The target was an archaeal ferredoxin, with the sequence: MADENQITQTVNEQSQQSSKKYKIEHDRPNCIGCAACAAVAPDFWTMHEDGKSDIVGCKTRDDEWEELDIEEKNYQVNKEAADSCPVNVIHITNKETGEKII

The starting binder was a nanobody, numbered sequentially along its chain: ELQLVESGGGLVQAGGSLTVSCAASGRTFTILFMGWSRQAPGKERELVAGINALGIPHYADTVKGRFTISRDNAKNTLYLQMNSLKPEDTAMYYCAAFASTSSRPYGWYWGQGTQVTVSG

All structures and effects described here were predicted by a model, not measured, and real binding may differ.

The first mutant carried Leu54Tyr and His58Ser in the binder's CDR2, where Leu54 had rested on target Gly51 and His58 on target Ile32. Predicted binding was weaker than for the starting design. The new residues kept the same partners, but binder Phe98 lost target Ala35 and binder Trp108 lost target Ala36, suggesting that the disturbance spread to CDR3.

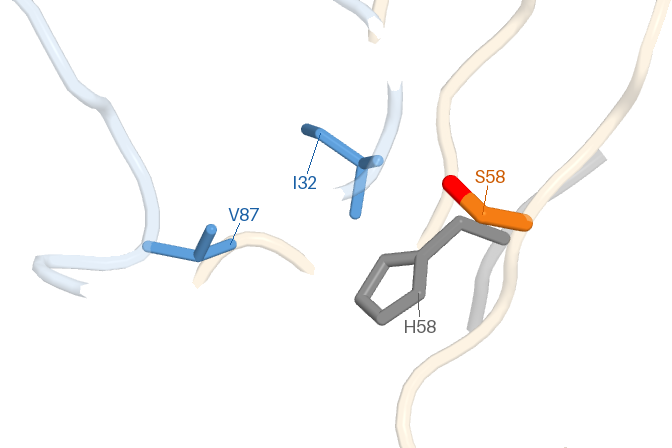
His58Ser beside target Ile32 and Val87, with the old side chain gray, the new one orange and target residues blue. Each close-up shows one of several predicted models, with close polar atoms joined by dashes; the text counts only contacts that most of the models share.

Thr30Ser, Pro57Ile and Tyr106Phe were tried next; of the original residues, only Tyr106 had a steady contact, with target Ala39. This mutant was predicted to bind more weakly. Phe106 still met Ala39 and the other positions stayed off the target, so the contacts did not explain the decline.

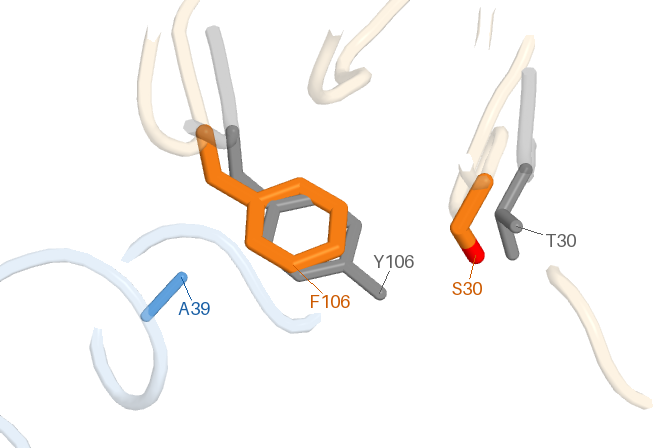
Tyr106Phe and Thr30Ser, with target Ala39.

The third mutant combined Phe33Tyr, Leu54Gln and Phe98Leu. Phe33 had covered target Ile32 and Cys34, Leu54 had met Gly51, and Phe98 had lain across Ala35, Ala36 and Ala39. Predicted binding was greatly reduced, and no reliable complex emerged. A hydroxyl at position 33 may suit its nonpolar partners poorly, although the changes could not be separated.

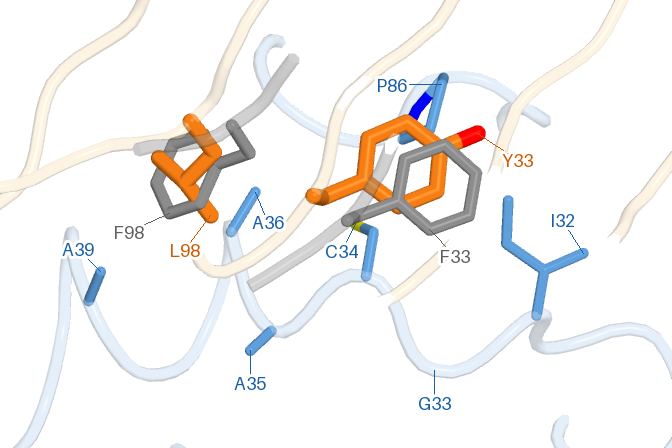
Phe33Tyr and Phe98Leu near target Ile32 to Ala36, Ala39 and Pro86.

Asn52Leu and Trp108Ile replaced an asparagine lying against target Gly33 and a tryptophan that touched target Cys34, Ala36 and Pro86 and hydrogen-bonded to the Ser84 backbone. Predicted binding was much weaker, and the binder could not be placed with confidence. Short, branched isoleucine lacks the indole's reach and hydrogen-bond donor, which may have contributed.

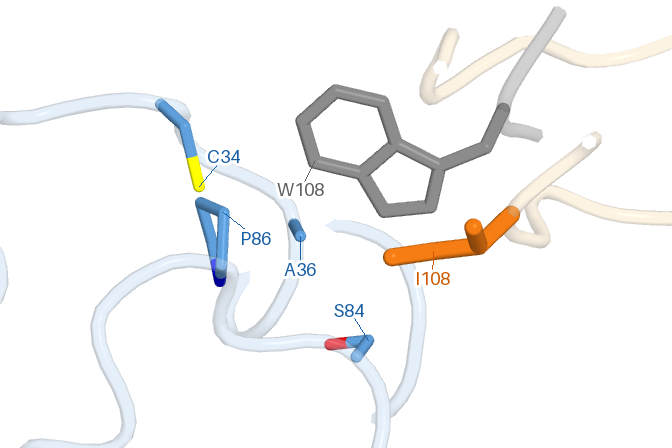
Trp108Ile with target Cys34, Ala36, Ser84 and Pro86.

The fifth mutant paired Ala53Asp, at a position without steady contact, with Tyr106Phe, over target Ala39. Predicted binding was reduced. Asp53 found no partner and Phe106 stayed on Ala39, while binder Leu47, Asn52 and Phe98 lost target Pro86, Gly33 and Ala35, respectively. The added negative charge may have been unfavorable, since CDR2 lay near the target loop bearing Glu49 and Asp50.

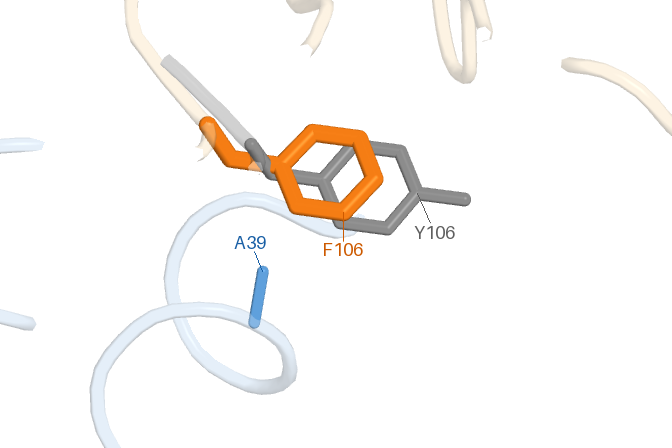
Tyr106Phe beside target Ala39.

Ala53Arg and Phe98Thr altered the same noncontacting alanine and the ring that spanned target Ala35, Ala36 and Ala39. This mutant was predicted to bind more tightly and replaced the starting design as the running best. Thr98 touched Ala35 and hydrogen-bonded to the backbone of target Cys34, whereas Arg53 made no steady contact.

The surrounding interface also shifted. Binder Phe33 gained target Gly33, Leu54 gained Asp50 and Tyr106 gained Ala38, while binder Asn52 loosened from Gly33 and Trp108 left Ser84 and Pro86. A small polar residue at 98 plausibly let the binder settle against the target backbone, though arginine may also have helped through attraction to the acidic loop.

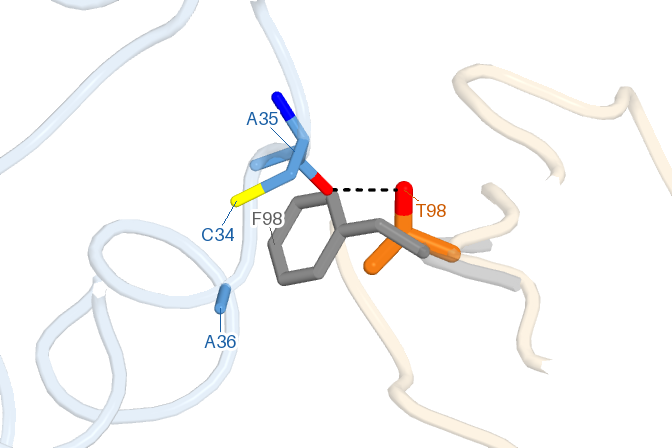
Phe98Thr with target Cys34, Ala35 and Ala36, the old binder superimposed on the new pose.

Leu54Phe, Tyr106Trp and Gly107Lys were made on this background, in which Leu54 met target Asp50 and Gly107 grazed Ala39. Tyr106 now lay against target Ala38, Ala39, Thr46 and Met47, with hydrogen bonds to Thr46 and the Met47 backbone. Predicted binding was far weaker, with no dependable pose. Every change added bulk at the interface, making crowding a possible cause.

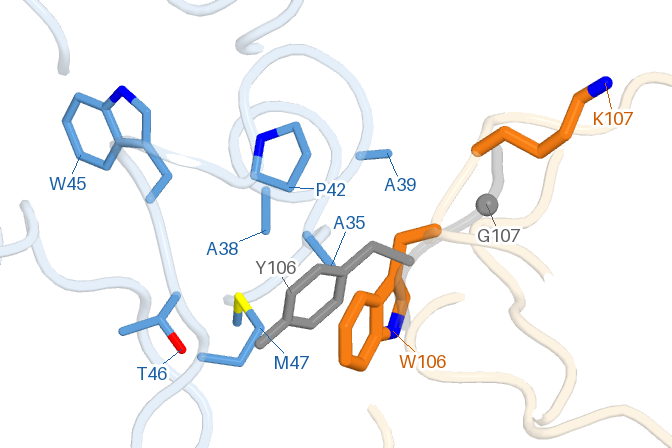
Tyr106Trp and Gly107Lys near target Ala38, Ala39, Thr46 and Met47.

The eighth mutant carried Ser102Glu and Trp108Met. Ser102 had no steady partner, and Trp108 by then rested only on target Ala36. Predicted binding improved, and both changes entered the running best. Met108 reached Ala39 as well as Ala36, while Glu102 stayed free. Flexible methionine may fit these helical alanines better than a rigid indole, although its effect was not isolated.

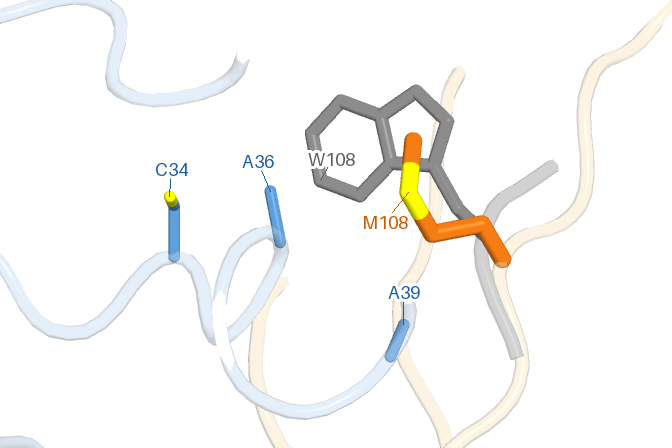
Trp108Met with target Cys34, Ala36 and Ala39.

Leu54Asn, Thr98Leu and Gly107Trp changed the residues that touched target Asp50, bonded to the Cys34 backbone and grazed Ala39, respectively. The mutant was predicted to bind much more weakly, and its placement was uncertain. A leucine side chain cannot supply threonine's hydrogen bond, which was one likely cost; the large tryptophan may have been another.

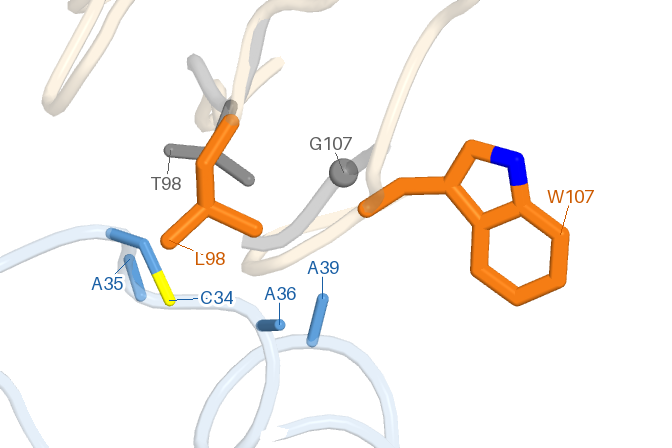
Thr98Leu and Gly107Trp, overlaid on the earlier pose, with target Cys34, Ala35, Ala36 and Ala39.

In the tenth mutant, Tyr106Ile removed the ring that bridged target Ala38, Ala39, Thr46 and Met47, and Gly107Tyr replaced the glycine beside Ala39. Predicted binding was essentially unchanged, and the running best was retained. Ile106 kept only Ala39, which Tyr107 merely brushed. The contacts did not explain this tolerance, but the hydrogen bonds of Tyr106 were evidently dispensable in this pairing.

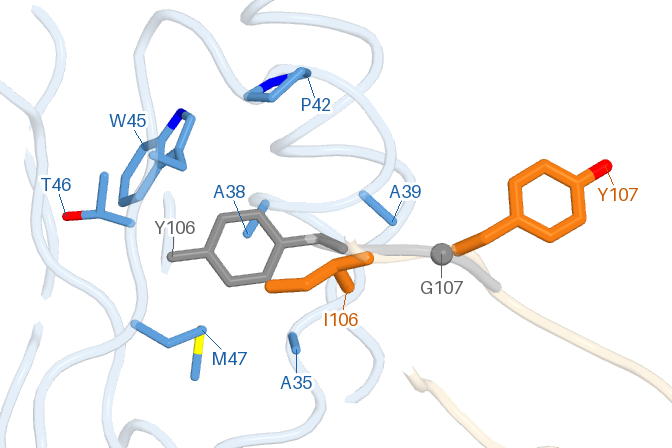
Tyr106Ile and Gly107Tyr near target Ala38, Ala39, Thr46 and Met47.

Leu32Thr, Phe33Asn and Gly107Asp followed. Binder Leu32 had touched target Ala35, Phe33 had covered target Ile32, Gly33 and Cys34, and Gly107 had lain near Ala39. Predicted binding fell sharply, and no credible arrangement was found. The smaller, polar CDR1 residues probably left this nonpolar stretch of the target poorly covered.

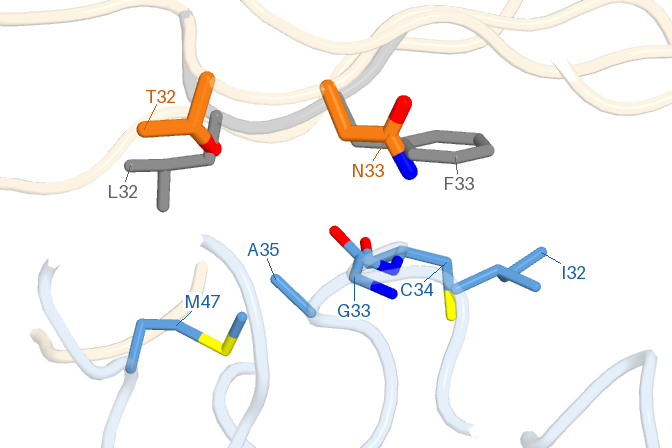
Phe33Asn and Leu32Thr, overlaid on the earlier pose, with target Ile32 to Ala35 and Met47.

The twelfth mutant combined Arg53Asp, at a position still lacking steady contact, with Tyr106Phe, which removed the hydroxyl from the residue bonded to target Thr46 and Met47. Predicted binding was much weaker. Phe106 kept its packing with Ala38, Ala39 and Met47 but lost Thr46 and the hydrogen bonds, and Asp53 had no partner. Since Ile106 had been tolerated without those bonds, charge reversal near the acidic target loop may have shared responsibility.

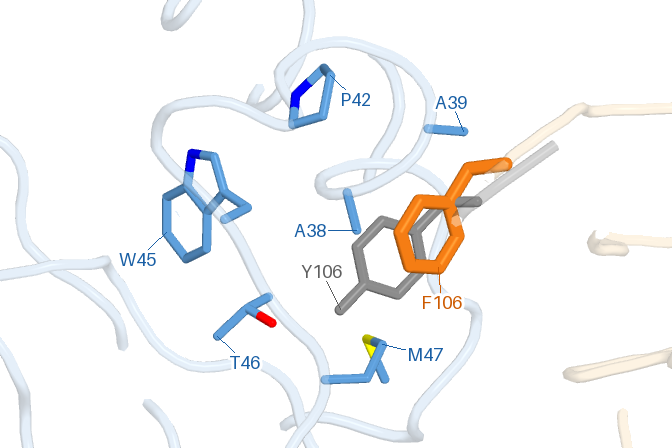
Tyr106Phe with target Ala38, Ala39, Pro42, Trp45, Thr46 and Met47.

Phe33Met and Asn52Phe acted on one patch: binder Phe33 had covered target Ile32 to Cys34, and Asn52 had lightly touched target Ile32 and Gly33. A large reduction in predicted binding followed, and the pose was unresolved. Methionine may not reproduce the flat face of the ring, and position 52 may lack room for a new one.

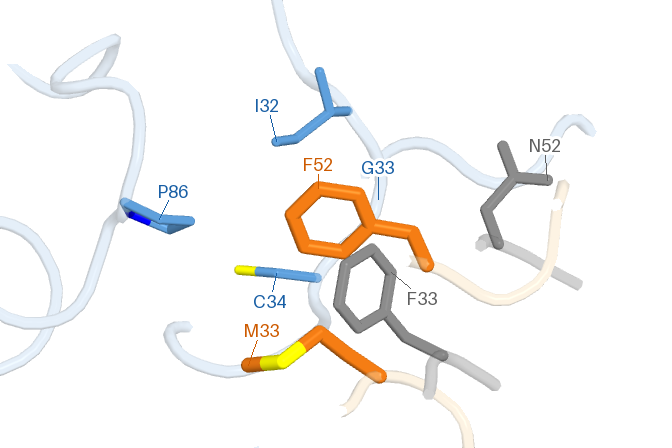
Asn52Phe and Phe33Met with target Ile32, Gly33, Cys34 and Pro86.

The fourteenth mutant carried Thr30Ser, Arg53Asn and His58Thr, of which only the histidine had held a steady contact, with target Ile32. It was predicted to bind more weakly. Thr58 kept Ile32 and Asn53 brushed target Gly51, but binder Leu54 lost target Asp50. Removing the positive charge or the ring may have loosened the hold of CDR2.

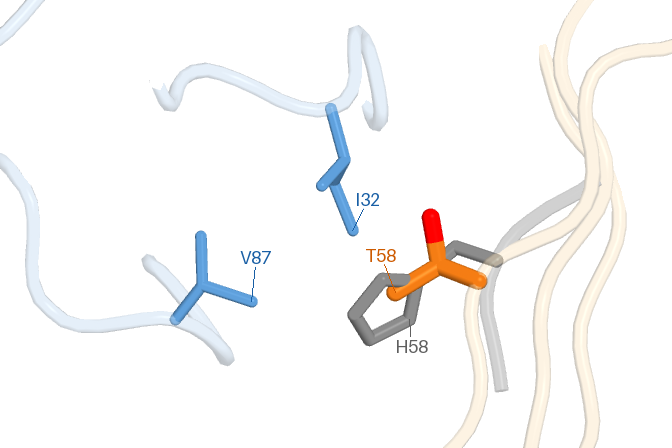
His58Thr beside target Ile32 and Val87.

Phe33Ile was then paired with Asn52Phe, changing the ring over target Ile32 to Cys34 and the asparagine at the edge of that patch. Predicted binding was far weaker, and no trustworthy complex was obtained. Hydrophobicity alone may be insufficient at position 33, but Asn52Phe had also accompanied the methionine and could account for both results.

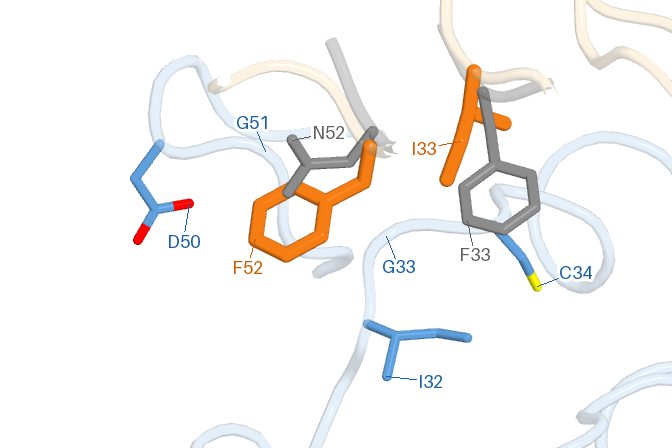
Phe33Ile and Asn52Phe, overlaid on the earlier pose, with target Ile32 to Cys34, Asp50 and Gly51.

Leu32Ile and Thr98Ser altered binder residues that both touched target Ala35, with Thr98 also bonded to the Cys34 backbone. Predicted binding stayed about the same, and neither change was kept. Binder Ile32 only skimmed target Gly33 and Ala35, while Ser98 lost the packing but preserved the hydrogen bond. The hydroxyl at 98 therefore seemed to matter more than the methyl group.

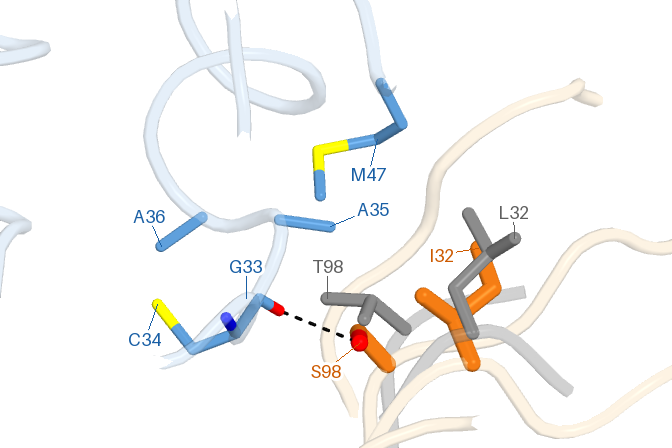
Thr98Ser and Leu32Ile with target Gly33 to Ala36 and Met47.

The seventeenth mutant combined Phe29Ser, Leu32Tyr and His58Tyr. Phe29 had no steady contact, Leu32 had met target Ala35 and His58 had met target Ile32. Predicted binding was stronger, and this mutant became the running best. Each tyrosine kept the old partner, with Tyr32 adding target Met47 and Tyr58 adding target Val87; Ser29 remained free. The larger rings probably extended coverage of nonpolar surface, though no single change could be credited.

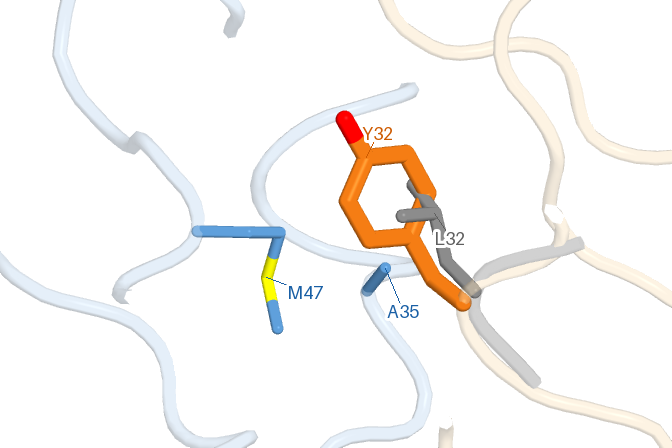
Leu32Tyr with target Ala35 and Met47.

Tyr32Leu and Tyr106Phe next replaced the tyrosine on target Ala35 and Met47 and the one hydrogen-bonded to Thr46 and Met47. Predicted binding was greatly reduced. Binder Leu32 only grazed target Gly33, and Phe106 retained Ala38, Ala39 and Met47 without hydrogen bonds. Binder Arg53 left target Gly51, which it touched in the running best, to bond with the His48 backbone, and binder Pro105 gained target Pro42. These additions apparently did not offset the looser grip around Met47.

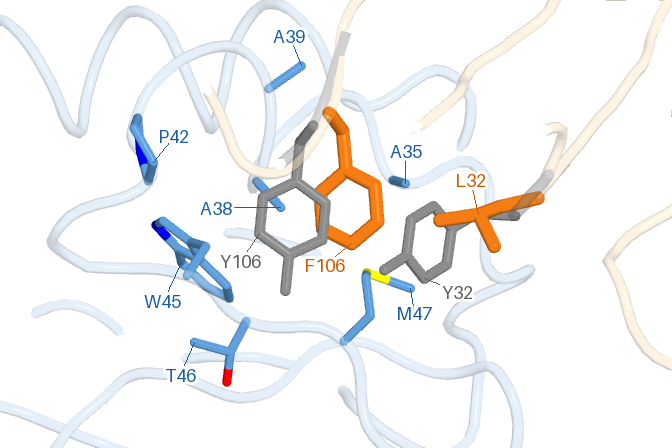
Tyr106Phe and Tyr32Leu near target Ala35, Ala38, Ala39, Thr46 and Met47.

Phe33Lys and Tyr106Leu removed the ring over target Ile32 to Cys34 and the ring against Ala38, Ala39, Thr46 and Met47. The mutant was predicted to bind far more weakly and had no well-defined position on the target. Placing a charge on the nonpolar patch was probably costly, and the change at 106 may have added to the loss.

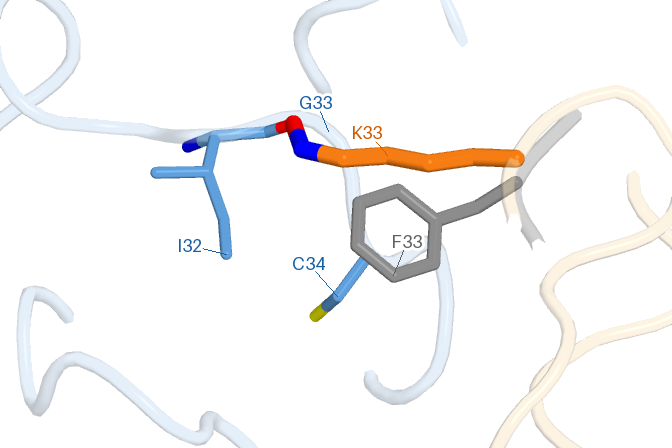
Phe33Lys with target Ile32, Gly33 and Cys34.

The best design overall was the seventeenth mutant, which differed from the start by Phe29Ser, Leu32Tyr, Ala53Arg, His58Tyr, Phe98Thr, Ser102Glu and Trp108Met. Its predicted binding was much stronger than that of the starting design, and its interface was modelled with confidence.

Its sequence was: ELQLVESGGGLVQAGGSLTVSCAASGRTSTIYFMGWSRQAPGKERELVAGINRLGIPYYADTVKGRFTISRDNAKNTLYLQMNSLKPEDTAMYYCAATASTESRPYGMYWGQGTQVTVSG

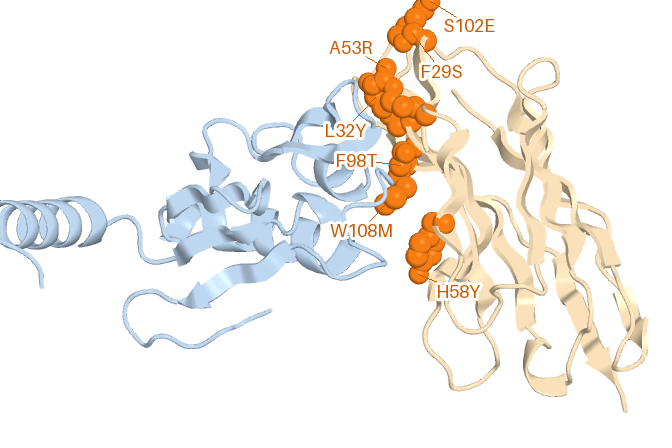
The final complex, with the target pale blue, the binder pale orange and side chains that differ from the start as orange spheres.

Taken together, the predictions favored a binder that covered the target's small, largely nonpolar residues from Ile32 to Ala39 with aromatic and flexible hydrophobic side chains. In the binder, this meant phenylalanine at 33 over target Ile32 to Cys34, tyrosines at 32 and 58 reaching target Met47 and Val87, and methionine at 108 against Ala36 and Ala39. Position 98 suited a small hydroxyl-bearing residue, threonine or serine, able to bond to the Cys34 backbone. Tyrosine at 106 linked the target helix to Thr46 and Met47, although isoleucine was tolerated alongside Tyr107. Binder Leu47 on target Pro86, Arg53 on Gly51 and Leu54 on Asp50 completed the interface.

The predictions disfavored mutants that replaced binder Phe33 or Leu54, or that placed a bulky hydrophobic residue at 52, aspartate at 53, serine or threonine at 58, leucine at 98 or phenylalanine at 106. Because every mutant carried more than one change, these preferences were inferred from combinations and were best supported where a pattern recurred with different partners, as for the loss of Phe33 and for Tyr106Phe.